The target is an ATPase from Bacteroidota, possibly a single domain of it.

Target sequence: MLHKNRISITGPESCGKSLLAKQLAEYYNTNYCEEVSRNYLKNKTAYDYEDILEIAKLQLKKENDLYEARNSIIFCDTDILVNLIWSKYVFNKVDNWITDKFTKHEYGLYLLCYPDIEWEFDPLRENPTNREELFQLYENELKTFGYNYVIIRGKGNKRILSAVNAVNKYLSTI

Starting binder: QTSSEKADELTEFMILATILKNSGEATEEELEELIAQFKRELDAADLDEEDREDVEFAYRRYEQ

Predicted complex (target, then binder):
Amino acid sequence: MLHKNRISITGPESCGKSLLAKQLAEYYNTNYCEEVSRNYLKNKTAYDYEDILEIAKLQLKKENDLYEARNSIIFCDTDILVNLIWSKYVFNKVDNWITDKFTKHEYGLYLLCYPDIEWEFDPLRENPTNREELFQLYENELKTFGYNYVIIRGKGNKRILSAVNAVNKYLSTI
Amino acid sequence: QTSSEKADELTEFMILATILKNSGEATEEELEELIAQFKRELDAADLDEEDREDVEFAYRRYEQ
């Protein structure tokens, strides 16, 4: 199903997704769906394959609840693609629920963040030197499914400018 | 500096001003100073018509 009013901010770790989602929500005077993984993992010393699936389910539920409450454009700080790449990269397998949802829960626009900002420590960090490799995995999946995406580049204020230009263009088509 | 580069700078300025306004992080007086600065920069800029329209679009969103 195509969710025209949902815009995903996706991409590798520490590429500025959370800040961008917050800034976009503020600029367009709407809400953003916060990533659940940080809160989910805060009391855990480690995580496993099944945690990624539970995070994906909680994330999608939060996104759906938020959308139903407002019925306007929402910005999603992460999406099912993040959980798909996470499972595949770390555990070399992906739960069928995640692949099914990635196929059936299409966002109107994917803002794919390029890793051109400095690395920051993150509990979800797996391989900081491989961010460009991970970026390519994200782009390849979006291309394979023919999903509507724009790559977001730039440091500092240029990043929000790039994202706003992409969103404005998208909104003019719907 | 080209027309499009200057328009990007002014558009970026207005995007950030709008974020400050909507977040409540700036006072009305601080916002007035930012807008006065924006208008001086826009008046001084040598923008072509298309680039000026792009900048004005960002300003209209700030006004909403």

None of these binders has been made or assayed, so every structure and outcome here is a prediction.

What's the verdict on Ile19Met, in the starting binder's first helix?

Result: Neutral, with predicted binding about the same. Methionine lies against target Gln23, Glu26 and Tyr27, just as isoleucine does, so either nonpolar chain seems to serve. The starting design remains the current lead.

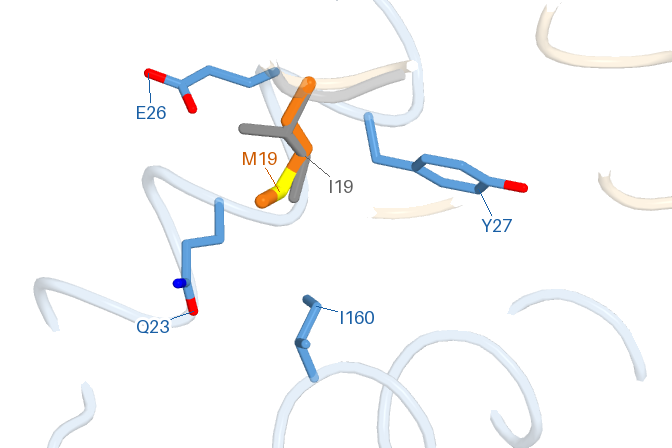
Ile19Met beside target Gln23, Glu26, Tyr27 and Ile160, with the old side chain gray, the new one orange and target residues blue. Each close-up shows one of several predicted models, with close polar atoms joined by dashes; the description keeps to bonds found in a majority of the models.

Consider Ile15Gln, one helical turn earlier. Does it raise, lower or preserve binding?

Result: It lowers predicted binding sharply. Isoleucine sits among target Tyr27, Leu161 and Val164, a hydrophobic patch that probably offers a polar amide little. With glutamine, the binder docks differently and this position meets target Trp86 instead.

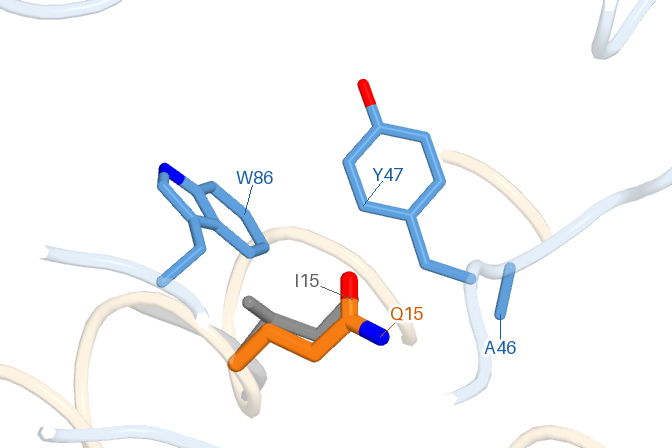
Ile15Gln near target Ala46, Tyr47 and Trp86, with the old binder laid onto the new pose.

Does the first-helix variant Ile15Val/Leu16Tyr bind less well than the current lead?

Result: Yes, less well, as modelled. The smaller valine keeps target Tyr27 and Val164 but trades Leu161 for Ile160, while tyrosine only grazes target Asn157, where leucine rested. Binder Asp8 also loses target Leu161, and binder Asn22 its hydrogen bond to target Tyr27. Either replacement could be responsible.

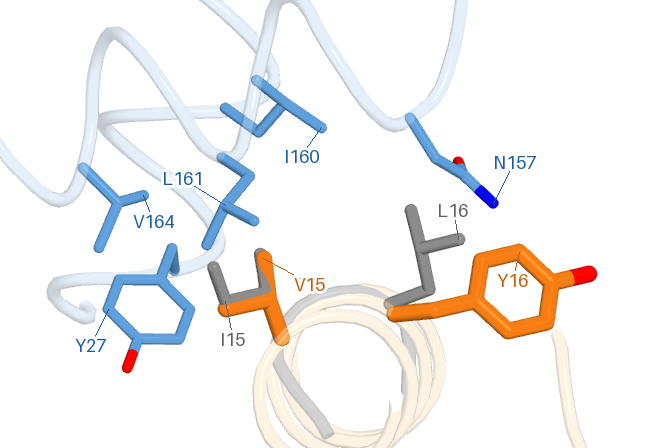
Ile15Val/Leu16Tyr with target Tyr27, Asn157, Ile160, Leu161 and Val164.

Would you say Glu12Arg/Ile19Arg/Asn22Ser, all in the first helix, pushes affinity up or down?

Result: Far down, by prediction. In the current lead, Glu12 meets target Asn157, Ile19 meets target Gln23, Glu26 and Tyr27, and Asn22 hydrogen-bonds to the target backbone at Glu26 and Tyr27. Serine may be too short for those bonds, but the variant cannot be placed reliably, so its contacts are unknown.

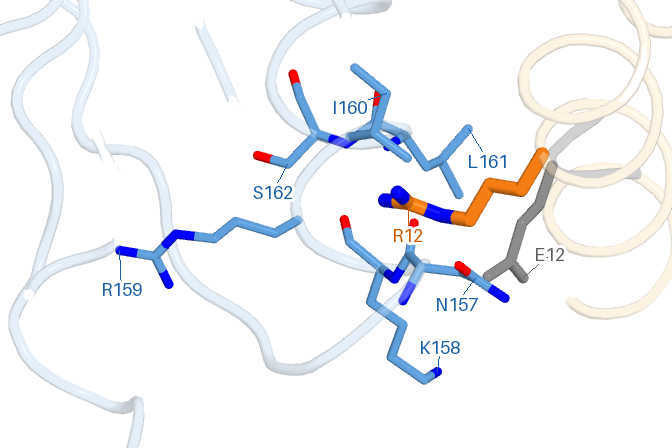
Glu12Arg overlaid on the earlier pose, near target Asn157, Lys158, Arg159 and Leu161.

Relative to the current lead, is Asn22His/Ala58Leu/Arg61Val a tighter or a looser binder?

Result: Much looser, as computed, with no dependable docking. This round removes the backbone-binding amide of binder Asn22 and alters the third helix, where Ala58 skims target Tyr27 and Arg61 lies against target Tyr27 and Tyr28. Valine may lack arginine's reach, though the three effects cannot be separated.

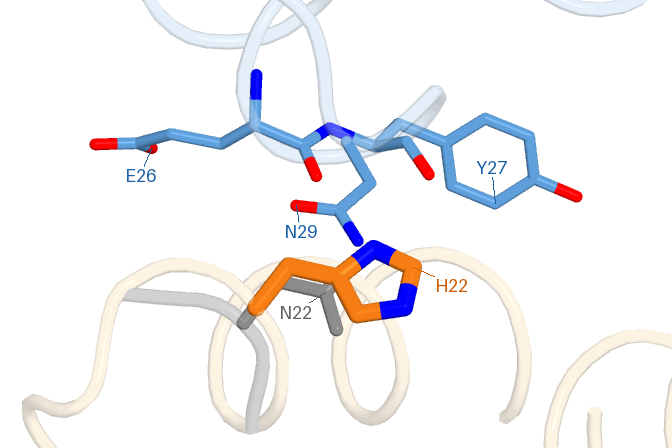
Asn22His with target Glu26, Tyr27 and Asn29.

How would you characterise the impact of Ile15Trp on the bound state?

Result: The modelled complex is greatly destabilised, and its geometry becomes uncertain. Tryptophan is hydrophobic, but its double ring is probably too large for the space isoleucine fills between target Tyr27, Leu161 and Val164.

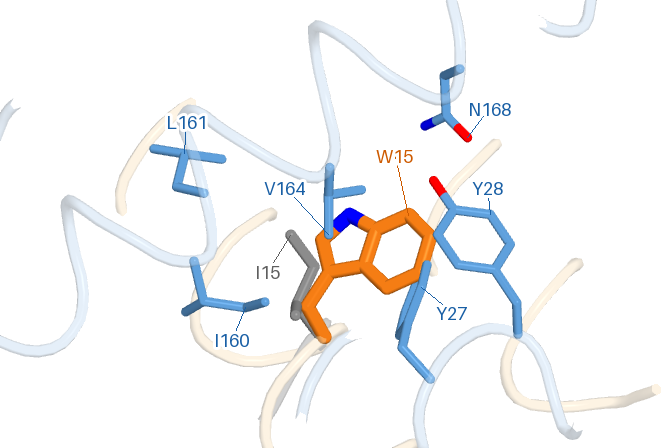
Ile15Trp overlaid on the earlier pose, among target Tyr27, Ile160, Leu161 and Val164.

What's the verdict on Asp8Phe/Ile15Phe, which puts two rings on the first helix?

Result: Unfavourable, with far weaker predicted binding. Binder Asp8 and Ile15 both contact target Leu161 in the current lead, whereas neither ring can be located with confidence. Crowding at position 15 would echo the tryptophan result, although Asp8Phe may contribute.

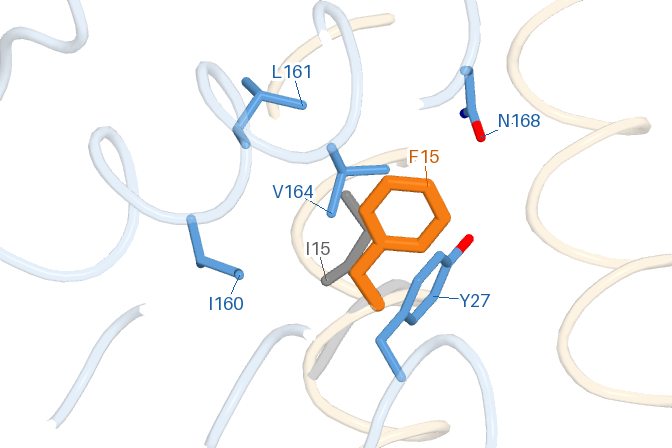
Ile15Phe overlaid on the earlier pose, among target Tyr27, Ile160, Leu161 and Val164.

Consider Leu16Gln/Ile19Gln/Arg61His. Is binding raised, lowered or preserved?

Result: Lowered greatly, in the prediction, and no clear binding mode emerges. Two amides replace the binder's nonpolar cover over target Asn157, Gln23, Glu26 and Tyr27, and a shorter histidine replaces the arginine beside target Tyr27 and Tyr28. Lost hydrophobic contact is a plausible cause.

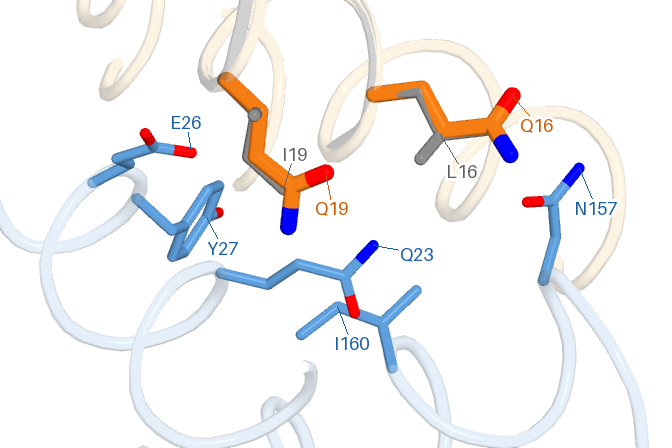
Leu16Gln/Ile19Gln overlaid on the earlier pose, with target Gln23, Glu26, Tyr27 and Asn157.

Does Ser23Thr, late in the first helix, bind less well than the current lead?

Result: No, it is predicted to bind better. Serine hardly reaches target Glu26, whereas threonine settles against it. The added methyl group probably closes a small gap while the hydroxyl is retained. This variant becomes the current lead.

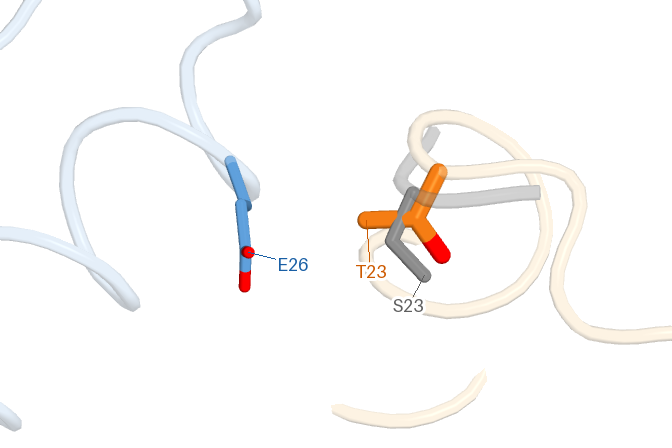
Ser23Thr beside target Glu26.

In your opinion, does Thr18Phe push affinity up or down?

Result: Computed affinity goes steeply down. On the first helix, threonine already rests against target Tyr27, so there may be no room for a phenyl ring. The variant yields no trustworthy arrangement in which to check this.

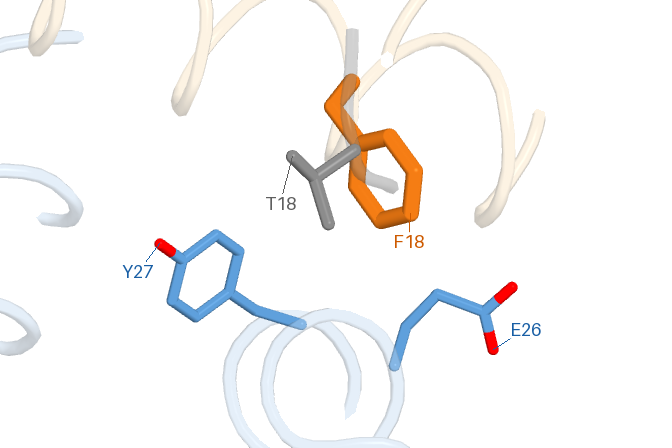
Thr18Phe with target Glu26 and Tyr27.

Is the first-helix variant Met14Tyr/Asn22Arg/Thr23Ile tighter or looser than the current lead?

Result: Far looser, by prediction, with its placement unresolved. Binder Met14 has no consistent target partner, but Asn22 bonds to the target backbone and Thr23 touches target Glu26. Every round replacing Asn22 has fared badly, which suggests its amide matters, though other replacements always came with it.

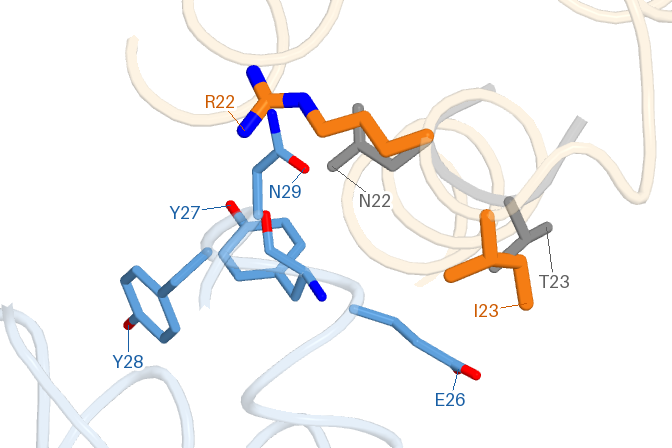
Asn22Arg/Thr23Ile overlaid on the earlier pose, with target Glu26, Tyr27, Tyr28 and Asn29.

What does Glu12Asp/Arg61Val do to the bound state?

Result: It strongly destabilises the modelled complex, leaving no reliable docking. In the current lead, Glu12 contacts target Asn157 and Leu161 and forms a salt bridge with target Lys158. Aspartate keeps the charge with less reach, and valine may fall short of target Tyr27 and Tyr28, so either shortening could matter.

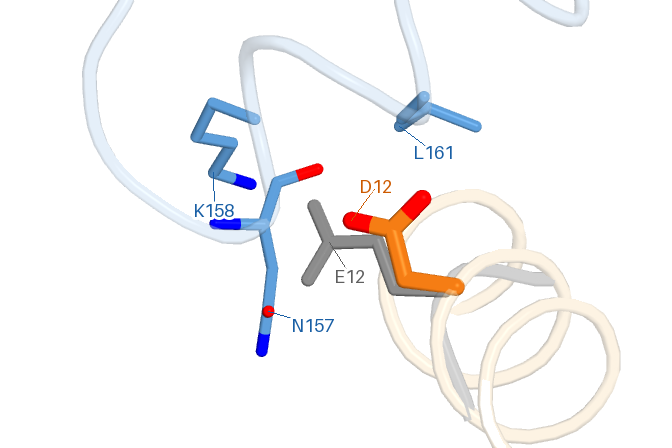
Glu12Asp overlaid on the earlier pose, with target Asn157, Lys158 and Leu161.

What's the verdict on Glu12Leu/Ile19Gln?

Result: Unfavourable, with much weaker binding expected. Leucine retains only target Asn157, giving up Leu161 and the salt bridge to Lys158. Glutamine keeps target Glu26 and Tyr27 and adds a hydrogen bond to the backbone of target Gln23. An extra hydrogen bond, then, does not ensure a better design.

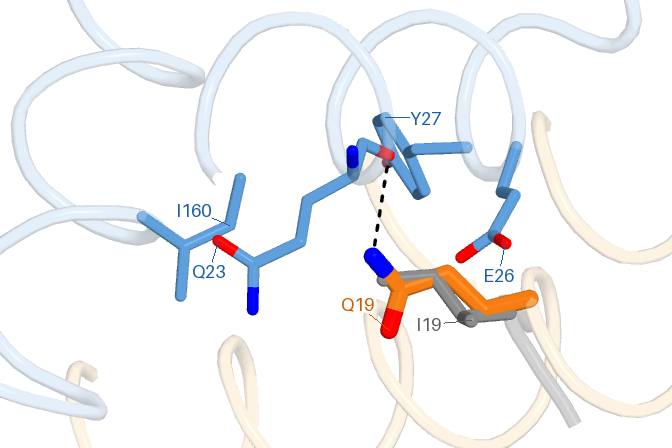
Ile19Gln with target Gln23, Glu26, Tyr27 and Ile160.

Consider Glu12Ile/Ala58Phe, spanning the first and third helices. Does it raise, lower or preserve binding?

Result: It raises predicted binding. Isoleucine forfeits the salt bridge yet stays against target Asn157, Lys158 and Leu161. Phenylalanine reaches target Val164, whereas alanine merely brushed target Tyr27. Broader hydrophobic contact probably explains the gain, and both replacements join Thr23 in the current lead.

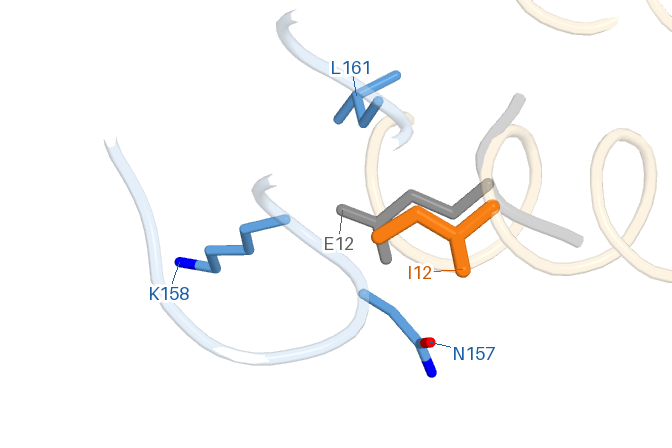
Glu12Ile with target Asn157, Lys158 and Leu161.

Does Ser4Ala/Thr11Met/Arg61Phe bind less well than the current lead?

Result: No, its computed binding is better. In the first helix, position 4 makes no lasting target contact either way, and methionine takes over threonine's contact with target Leu161. Phenylalanine, like arginine, meets target Tyr27 and Tyr28, whose rings may prefer an aromatic neighbour. Binder Ile15 also gains target Ile160, and binder Phe58 gains target Leu161. Credit cannot be divided, and all three replacements are kept.

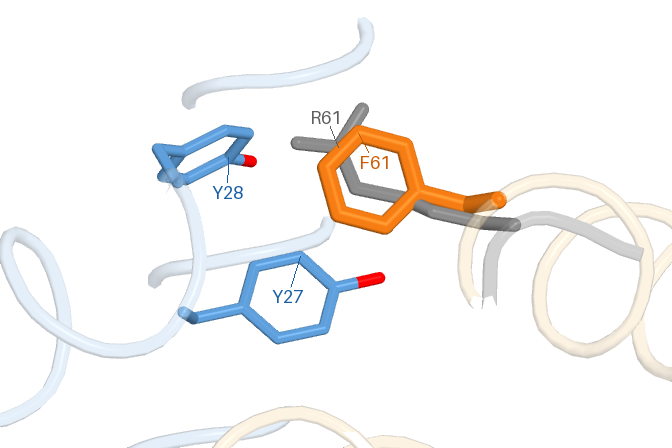
Arg61Phe beside target Tyr27 and Tyr28.

Which way do you think Ile12Leu/Phe61Ile moves affinity?

Result: Down, by a large predicted margin. Leucine holds target Asn157 but loses Lys158 and Leu161, while isoleucine at 61 loses target Tyr28 and scarcely reaches Tyr27. Binder Met11 and Phe58 also part from target Leu161. Both new residues are hydrophobic, so shape seems to be the issue. The current lead stands.

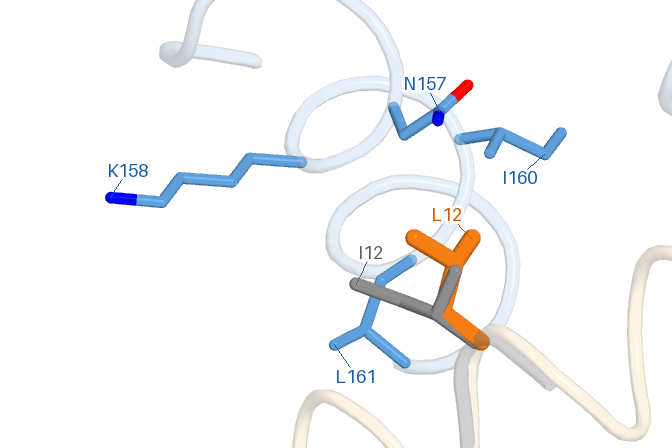
Ile12Leu with target Asn157, Lys158, Ile160 and Leu161.

The best design overall carries Ser4Ala/Thr11Met/Glu12Ile/Ser23Thr/Ala58Phe/Arg61Phe and is predicted to bind far better than the start.

Its sequence: QTSAEKADELMIFMILATILKNTGEATEEELEELIAQFKRELDAADLDEEDREDVEFFYRFYEQ

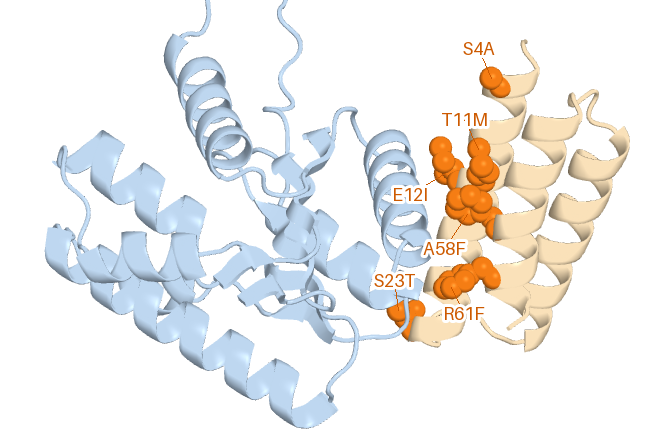
The whole final complex, with the target pale blue, the binder pale orange and side chains that differ from the start as orange spheres.

So what does this target want? The predictions favour closely fitted, largely hydrophobic cover over its Tyr27, Tyr28, Ile160, Leu161 and Val164. At the centre, binder position 15 does best with isoleucine. Position 12 also suits isoleucine, which keeps contacts that leucine loses, and position 19 accepts isoleucine or methionine. Binder Asp8 and Met11 help cover target Leu161, while compact Thr18 meets target Tyr27.

At the polar edge, the predictions favour binder Asn22 for its hydrogen bonds to the target backbone, and threonine over serine at 23. On the third helix they favour phenylalanines at 58 and 61, although each arrived with other replacements.

The clearest things to avoid are glutamine or tryptophan at binder position 15 and phenylalanine at 18, each strongly disfavoured alone. Combined replacements also argue, less directly, against valine or phenylalanine at 15, leucine at 12, glutamine or arginine at 19, smaller side chains at 61, and giving up Asn22.